Biochemist: The target is YdaS from Burkholderiaceae, the antitoxin of the YdaST toxin-antitoxin system, possibly just one domain of it.

Its sequence is: MDMLNHTPNPNVAEALDLLGGDSAVARLLNVRPWAISKWRKSIPPGRVLWLAEQTGWRKTPHQLCPEIYPNERDGMPLSLQLAQVPA

The starting minibinder is: SALQLLEEIADLRVAIRTLRRHIREMPGLSDAQRRQARRIIRRLKRIVRRLRRAAGEPDEEDEED

This is the structural model for those sequences.
């Protein structure tokens, strides 16, 4: 990554890897793996919360899509917001 | 395609309901947290409106009334 565009979102890629890769996620949603691989460049806005939840919130909505969720705890359930005190 | 737009709309509506439930179920949120959550919901609603217009108004693109 030099200074231009085309930087993959590593948080989306890591979230997909946590779930077993593009094919595993595609199976959960009953879509082709190609549809999931596109998320690495641009995750659909309606899937951000779903993906974050599938990772057990190890990847937050902010990490997956800061354009919609600009603050670190945006989109997270309140119980997890309270539980993040030790970190 | 119109089917993809409808699917995205449905997904966004689930996300909006989830966020609204989080706000409603926690009366201890600060004013700033409430304002921020409402801002996110409004942003998602704007996307829904844009997708609905694309799916409903010119959905066939057959150029006839």
């Amino acid at each position: 990554m030099d200074m231009l565009n085309h930087t993959p979102n590593p948080n989306v890629a890591e979230a997909l890897d946590l779930l077993g890769g593009d094919s595993a996620v595609a199976r959960l949603l009953n879509v082709r793996p190609w549809a999931i691989s596109k998320w690495r460049k641009s995750i659909p806005p309606g899937r951000v919360l779903w993906l974050a939840e599938q990772t057990g919130w190890r990847k937050t909505p902010h990490q997956l899509c800061p354009e919609i969720y600009p603050n670190e705890r945006d989109g997270m359930p309140l119980s997890l917001q309270l539980a993040q005190v030790p970190a | 395609s119109a089917l993809q737009l409808l699917e995205e709309i449905a997904d966004l509506r689930v996300a909006i309901r989830t966020l609204r439930r989080h706000i409603r179920e926690m009366p201890g949120l600060s004013d700033a947290q409430r304002r921020q959550a409402r801002r996110i919901i409004r942003r998602l609603k704007r996307i829904v409106r844009r997708l609905r217009r694309a799916a409903g108004e010119p959905d066939e693109e057959d150029e006839e009334d």

Where do they meet?

Structural biologist: The site includes the target's helical residues Pro45, Gly46, Arg47 and Leu49, and a stretch of mostly loop from Glu67 to Leu78. Two binder helices and their connecting loop lie against it. All the complexes are models, so the binding outcomes drawn from them are predictions, not measurements. Each candidate is compared with the template, the best design so far.

Biochemist: What does Leu12Ser do in the binder's first helix?

Structural biologist: Leu12 rests against the target's Pro45 and Gly46. The substitution is predicted to weaken binding. Serine hardly reaches either residue, so it probably leaves this nonpolar patch poorly covered.

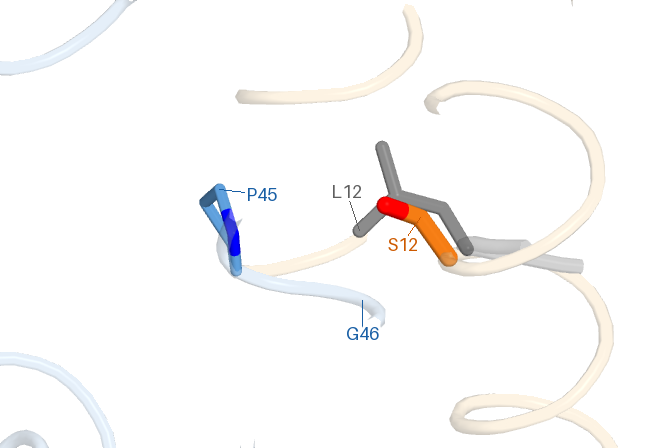
Leu12Ser beside target Pro45 and Gly46, with the old side chain gray, the new one orange and target residues blue. Only one of the repeated predictions is pictured each time, with dashes for its possible hydrogen bonds; the description keeps to bonds found in a majority of the models.

Biochemist: And Ala15Gly, a turn further along?

Structural biologist: Ala15 touches the target's Leu49. There is a large predicted loss, and no reliable binding pose emerges. Glycine removes the contacting methyl group and may also loosen the helix.

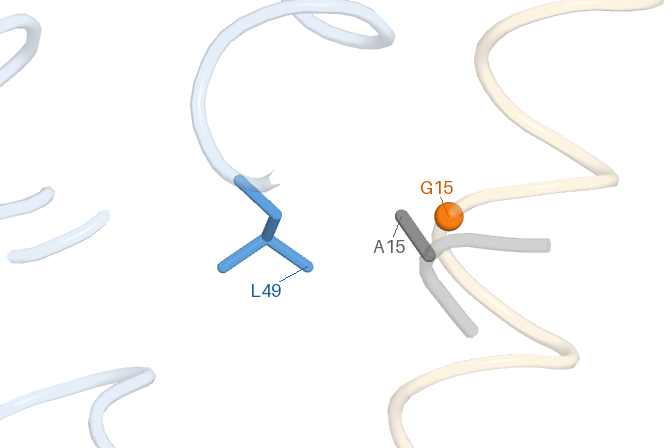
Ala15Gly beside target Leu49.

Biochemist: What about Leu12Tyr with Ile40His?

Structural biologist: Leu12 covers target Pro45 and Gly46, while Ile40, in the second helix, meets target Tyr69 and Asp74. Predicted binding is greatly reduced. The binder cannot be placed confidently. These polar rings may fit poorly where aliphatic groups sat, but neither can be blamed alone.

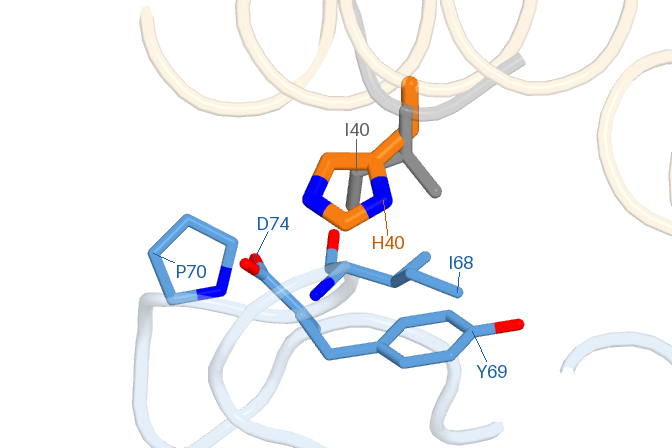
Ile40His, laid onto the template's pose, with target Ile68, Tyr69, Pro70 and Asp74.

Biochemist: How do Ala15Ser and Arg43Ile fare together?

Structural biologist: Ala15 contacts target Leu49. Arg43, in the second helix, lies against target Ile68 and hydrogen-bonds to the backbone of Glu67. The pair gives a predicted gain and becomes the template. Ser15 grazes target Gly46 and Leu49, while Ile43 keeps the Ile68 contact without the hydrogen bond. A compact hydrophobic group may suit Ile68 better, though either substitution could be responsible.

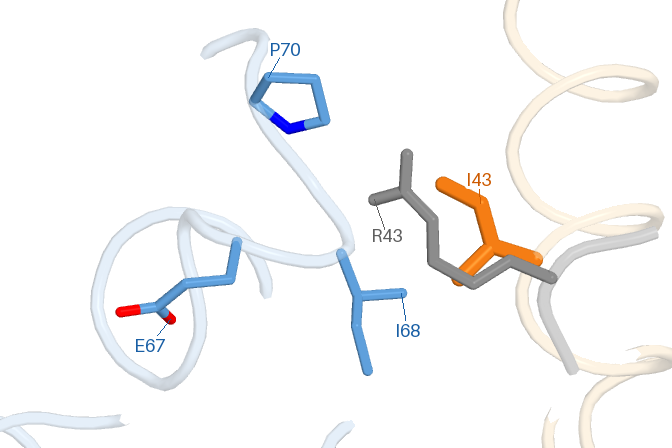
Arg43Ile with target Glu67, Ile68 and Pro70.

Biochemist: What happens with Leu19His and Ile47Val?

Structural biologist: Leu19, in the first helix, sits against target Leu49, and Ile47, in the second, against target Pro45. This candidate is predicted to weaken binding sharply. It has no dependable pose, so I can only infer that added polarity, a shorter side chain or both disrupt hydrophobic packing.

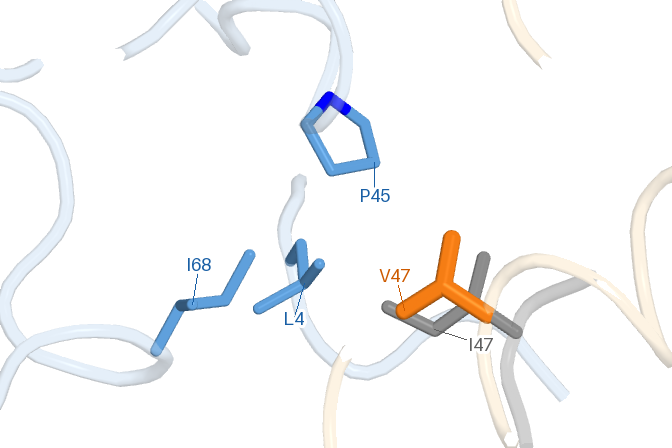
Ile47Val with target Leu4, Pro45 and Ile68.

Biochemist: And Asp11Leu with Ile40Gly?

Structural biologist: Asp11, in the first helix, touches target Gly46 and forms a salt bridge with target Arg47. Ile40 contacts target Tyr69 and Asp74. The predicted loss is large. Leu11 touches Arg47 but cannot pair with its charge, and Gly40 only brushes target Glu67 and Ile68. The binder shifts, and its Gln36 loses a hydrogen bond to Asp74. Both helices probably lose an anchor.

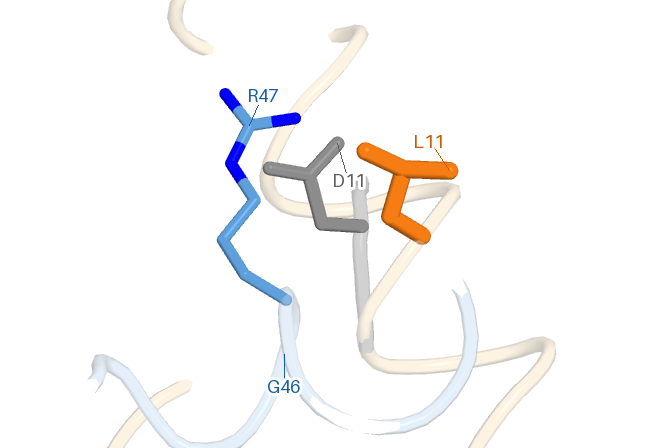
Asp11Leu beside target Gly46 and Arg47.

Biochemist: What comes of His22Gln with Ile40Pro?

Structural biologist: His22, late in the first helix, contacts target Pro77 and Leu78, and Ile40 lies on target Tyr69 and Asp74. Predicted binding is improved, and both substitutions enter the template. Gln22 lightly touches target Gly75, Met76 and Pro77, while Pro40 keeps isoleucine's partners. Binder Gln36 loses its contact and hydrogen bond with Asp74, and binder Asp11 packs less against target Arg47, though the salt bridge stays. These contacts do not explain the gain, especially as proline usually strains a helix.

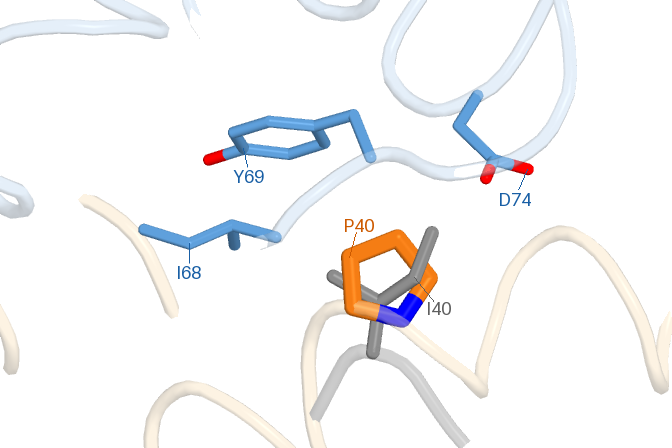
Ile40Pro with target Ile68, Tyr69 and Asp74.

Biochemist: How about Leu12His and Ser15Asn?

Structural biologist: Leu12 covers target Pro45 and Gly46, and in this template Ser15 hydrogen-bonds to the Gly46 backbone. The result is a predicted loss. His12 retains only Pro45, although Asn15 keeps the hydrogen bond and reaches target Leu49, and binder Leu19 picks up target Gly75. Poorer coverage at 12 or crowding at 15 may outweigh those additions.

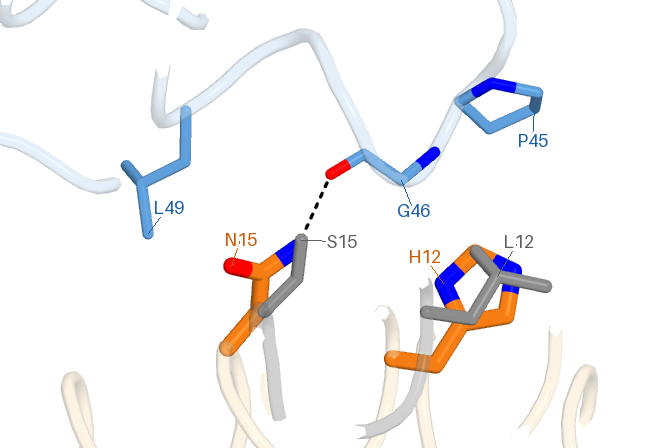
Ser15Asn and Leu12His with target Pro45, Gly46 and Leu49.

Biochemist: What does Leu44Ile do?

Structural biologist: Leu44, in the second helix, leans on target Ile68. Predicted binding is essentially unchanged, so the template keeps leucine. Isoleucine holds the same contact, suggesting that either isomer serves. Elsewhere, binder Gln36 reaches target Asn71 and binder Ser15 loses its hydrogen bond.

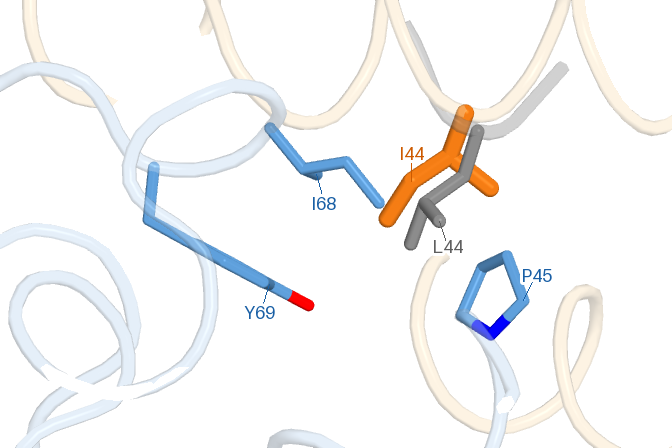
Leu44Ile with target Pro45, Ile68 and Tyr69.

Biochemist: And Asp11Glu together with Leu44Phe?

Structural biologist: Asp11 touches target Gly46 and pairs with Arg47, while Leu44 meets target Ile68. Predicted binding is reduced. Glu11 preserves the salt bridge, and Phe44 spreads over target Pro45, Ile68 and Tyr69. However, binder Pro40 loses target Asp74 and binder Ile47 loses Ile68, so the ring may be displacing its neighbors.

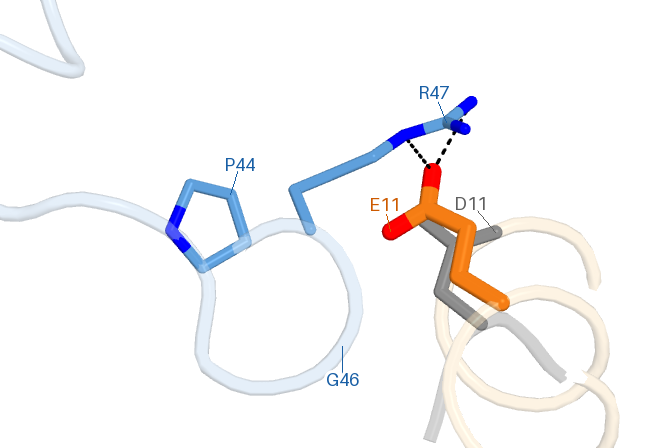
Asp11Glu with target Pro44, Gly46 and Arg47.

Biochemist: What about Ser15Trp with Gln22Met?

Structural biologist: Ser15 hydrogen-bonds to the target's Gly46 backbone, and Gln22 skims target Gly75 through Pro77. A large predicted loss follows, with no trustworthy pose. Tryptophan is plausibly too bulky so close to the target's backbone, though methionine's effect cannot be separated out.

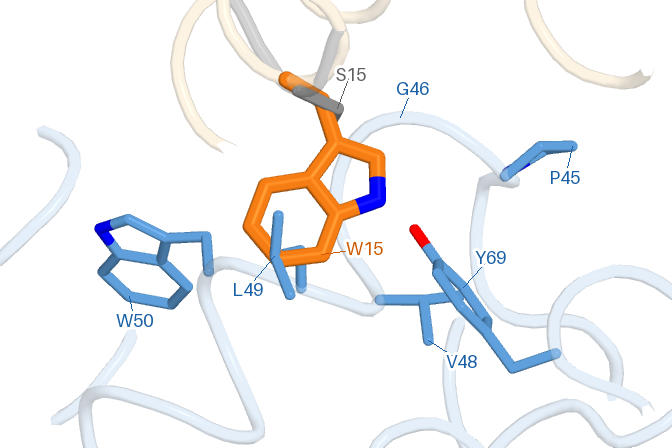
Ser15Trp, laid onto the template's pose, with target Pro45, Gly46, Val48, Leu49, Trp50 and Tyr69.

Biochemist: How do Leu12Phe and Leu44His fare?

Structural biologist: Leu12 contacts target Pro45 and Gly46, and Leu44 contacts target Ile68. The pair is predicted to weaken binding. Phe12 keeps its partners, while His44 leaves Ile68 to touch and hydrogen-bond with target Tyr69. Binder Leu19, Gln22 and Gln33 gain contacts with target Gly75, Leu78 and Leu82, respectively. These may not repay the lost hydrophobic packing on Ile68, or phenylalanine may fit less well.

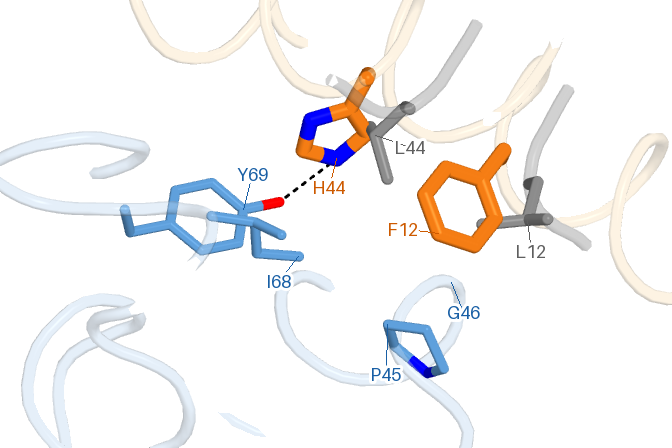
Leu12Phe and Leu44His with target Pro45, Gly46, Ile68 and Tyr69.

Biochemist: And Leu19Glu with Ile47Ser?

Structural biologist: Leu19 lies on target Leu49, and Ile47 now on target Ile68. Predicted binding falls steeply. Glu19 meets target Leu49 and Tyr69, while Ser47 has no stable partner. Binder Met26, Pro27 and Gln36 gain target contacts, and binder Pro40 loses target Asp74. Likely costs are a charge on a hydrophobic surface and the missing packing at 47.

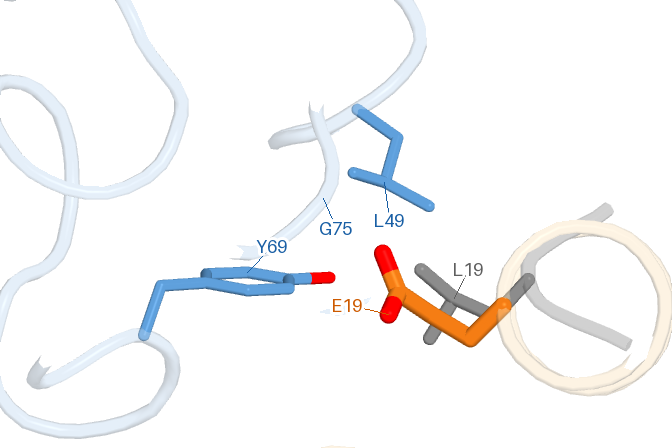
Leu19Glu with target Leu49, Tyr69 and Gly75.

Biochemist: What does Met26Tyr do in the binder's loop?

Structural biologist: Met26 touches target Leu78. The substitution is predicted to strengthen binding and joins the template. Tyr26 spans target Leu78, Ser79 and Leu82, while binder Leu19 gains target Gly75 and binder Gln36 gains target Asn71. The broad ring probably covers this target helix better than a slender methionine.

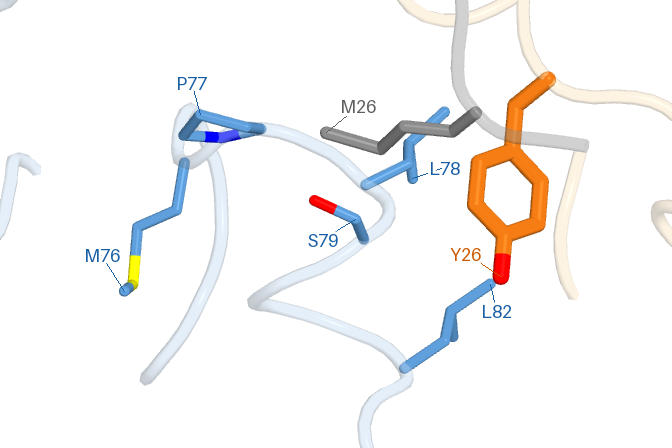
Met26Tyr with target Met76, Pro77, Leu78, Ser79 and Leu82.

Biochemist: And Tyr26Glu at the same position?

Structural biologist: Tyr26 covers target Leu78, Ser79 and Leu82. Replacing it brings a predicted loss. Glutamate retains only Leu78, which supports the idea that these leucines favor a broad, uncharged partner.

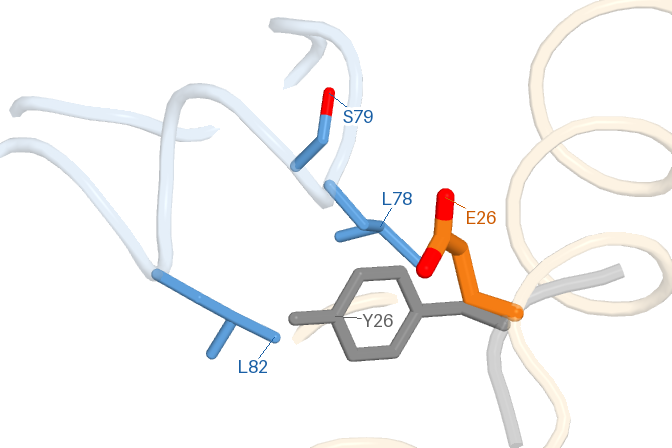
Tyr26Glu with target Leu78, Ser79 and Leu82.

Biochemist: What does Asp11Glu do alone?

Structural biologist: Asp11 contacts target Gly46 and forms the salt bridge with Arg47. Predicted binding stays about level, and aspartate remains in the template. Glu11 keeps both interactions and packs more against Arg47, while binder Gln36 loses target Asn71. Either acid seems adequate, which points toward Leu44Phe in the earlier pair, although that template differed.

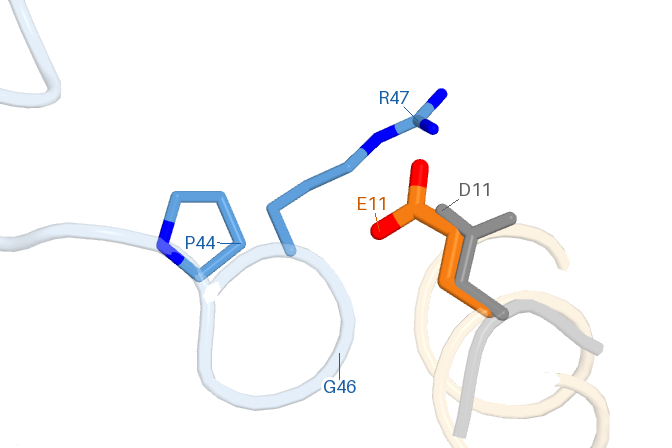
Asp11Glu beside target Pro44, Gly46 and Arg47.

Biochemist: How about Ile23Asn with Gln36Leu?

Structural biologist: Ile23, in the first helix, just grazes target Leu78, and Gln36, in the second, contacts target Asn71. Predicted binding is much reduced. Asn23 makes no lasting target contact, and Leu36 only brushes target Asn71 and Asp74. Such modest changes hardly explain so large an effect. Ile23 may support the binder's own fold, or leucine may suit that polar patch poorly.

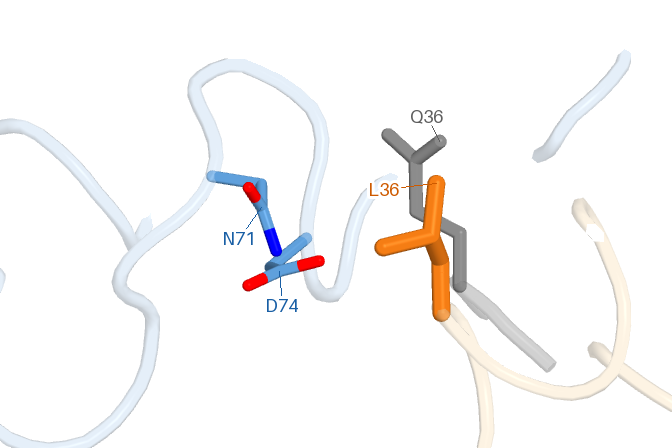
Gln36Leu with target Asn71 and Asp74.

Biochemist: What happens with Gln33Arg?

Structural biologist: Gln33, early in the second helix, touches target Leu82. There is no appreciable predicted change, so glutamine stays. Arginine keeps the contact, probably because either side chain can lay its methylene groups against leucine.

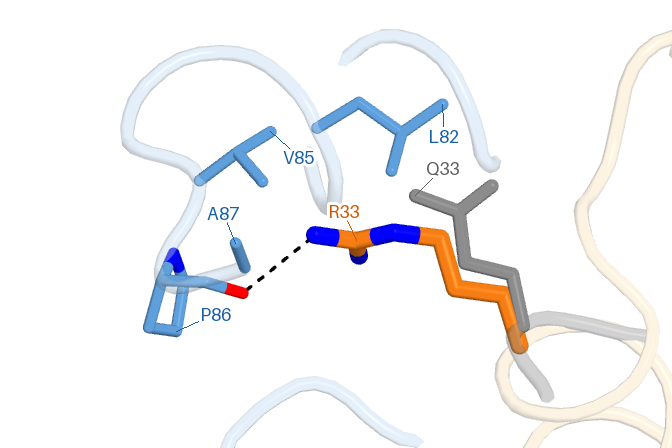
Gln33Arg with target Leu82, Val85, Pro86 and Ala87.

Biochemist: And Arg39Glu with Pro40Gln?

Structural biologist: In the second helix, Arg39 rests on target Pro70, and Pro40 on target Tyr69 and Asp74. This candidate shows a large predicted loss. Glu39 has no steady partner, though Gln40 keeps proline's contacts and adds a hydrogen bond to Asp74. Binder Asp11 packs more against target Arg47, but binder Leu19, Tyr26 and Gln36 lose target Gly75, Leu82 and Asn71, respectively. Reversing a charge near the target's acidic loop, or removing proline, may alter how the binder sits.

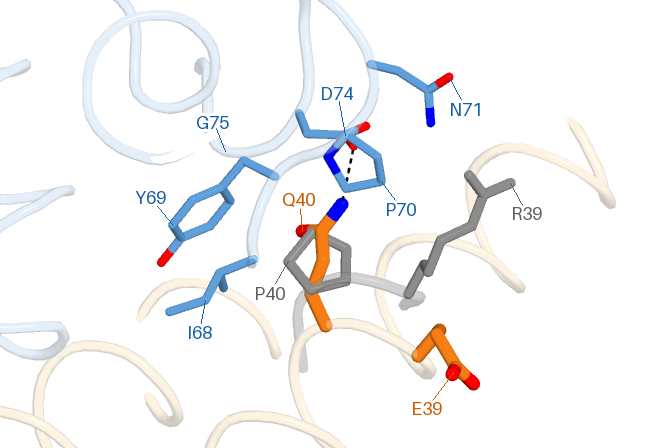
Pro40Gln and Arg39Glu with target Ile68, Tyr69, Pro70, Asn71, Asp74 and Gly75.

Biochemist: Which design is best overall?

Structural biologist: It is the template carrying Ala15Ser, His22Gln, Met26Tyr, Ile40Pro and Arg43Ile. Its predicted binding is greatly improved over the start, and its interface is modeled with confidence.

Its sequence is: SALQLLEEIADLRVSIRTLRRQIREYPGLSDAQRRQARRPIRILKRIVRRLRRAAGEPDEEDEED

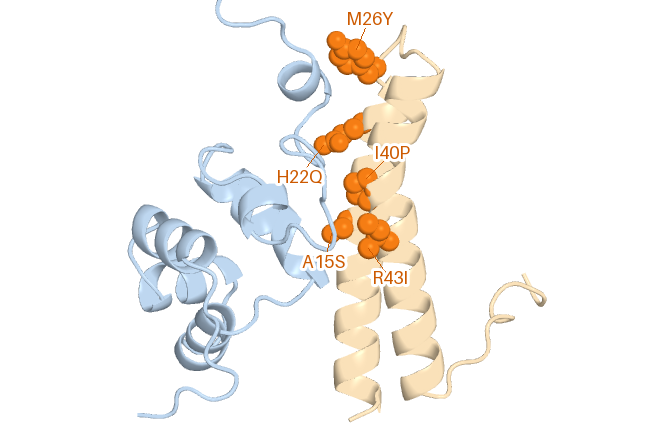
The final complex, with the target pale blue, the binder pale orange and side chains that differ from the start as orange spheres.

Biochemist: So what does this target want from a binder?

Structural biologist: On the binder's first helix, the predictions favor an acid at 11 for target Arg47, leucine at 12 over target Pro45 and Gly46, a small alanine or serine at 15, and leucine at 19 against target Leu49. In the loop, they favor tyrosine at 26 across target Leu78, Ser79 and Leu82, the only predicted gain traced to a single substitution.

On the second helix, they favor aliphatic side chains at 43, 44 and 47 around target Ile68. Binder Gln36, Arg39 and Pro40 meet the target's loop from Tyr69 to Asp74, though proline's gain appears only together with Gln22.

They argue against serine at 12, glycine at 15 and glutamate at 26. Less certainly, because the substitutions come in pairs, they also disfavor bulk at 15, aromatic rings at 12 or 44, and polar groups at 19 or 47. An added contact or hydrogen bond is no assurance of a predicted gain when existing packing is lost.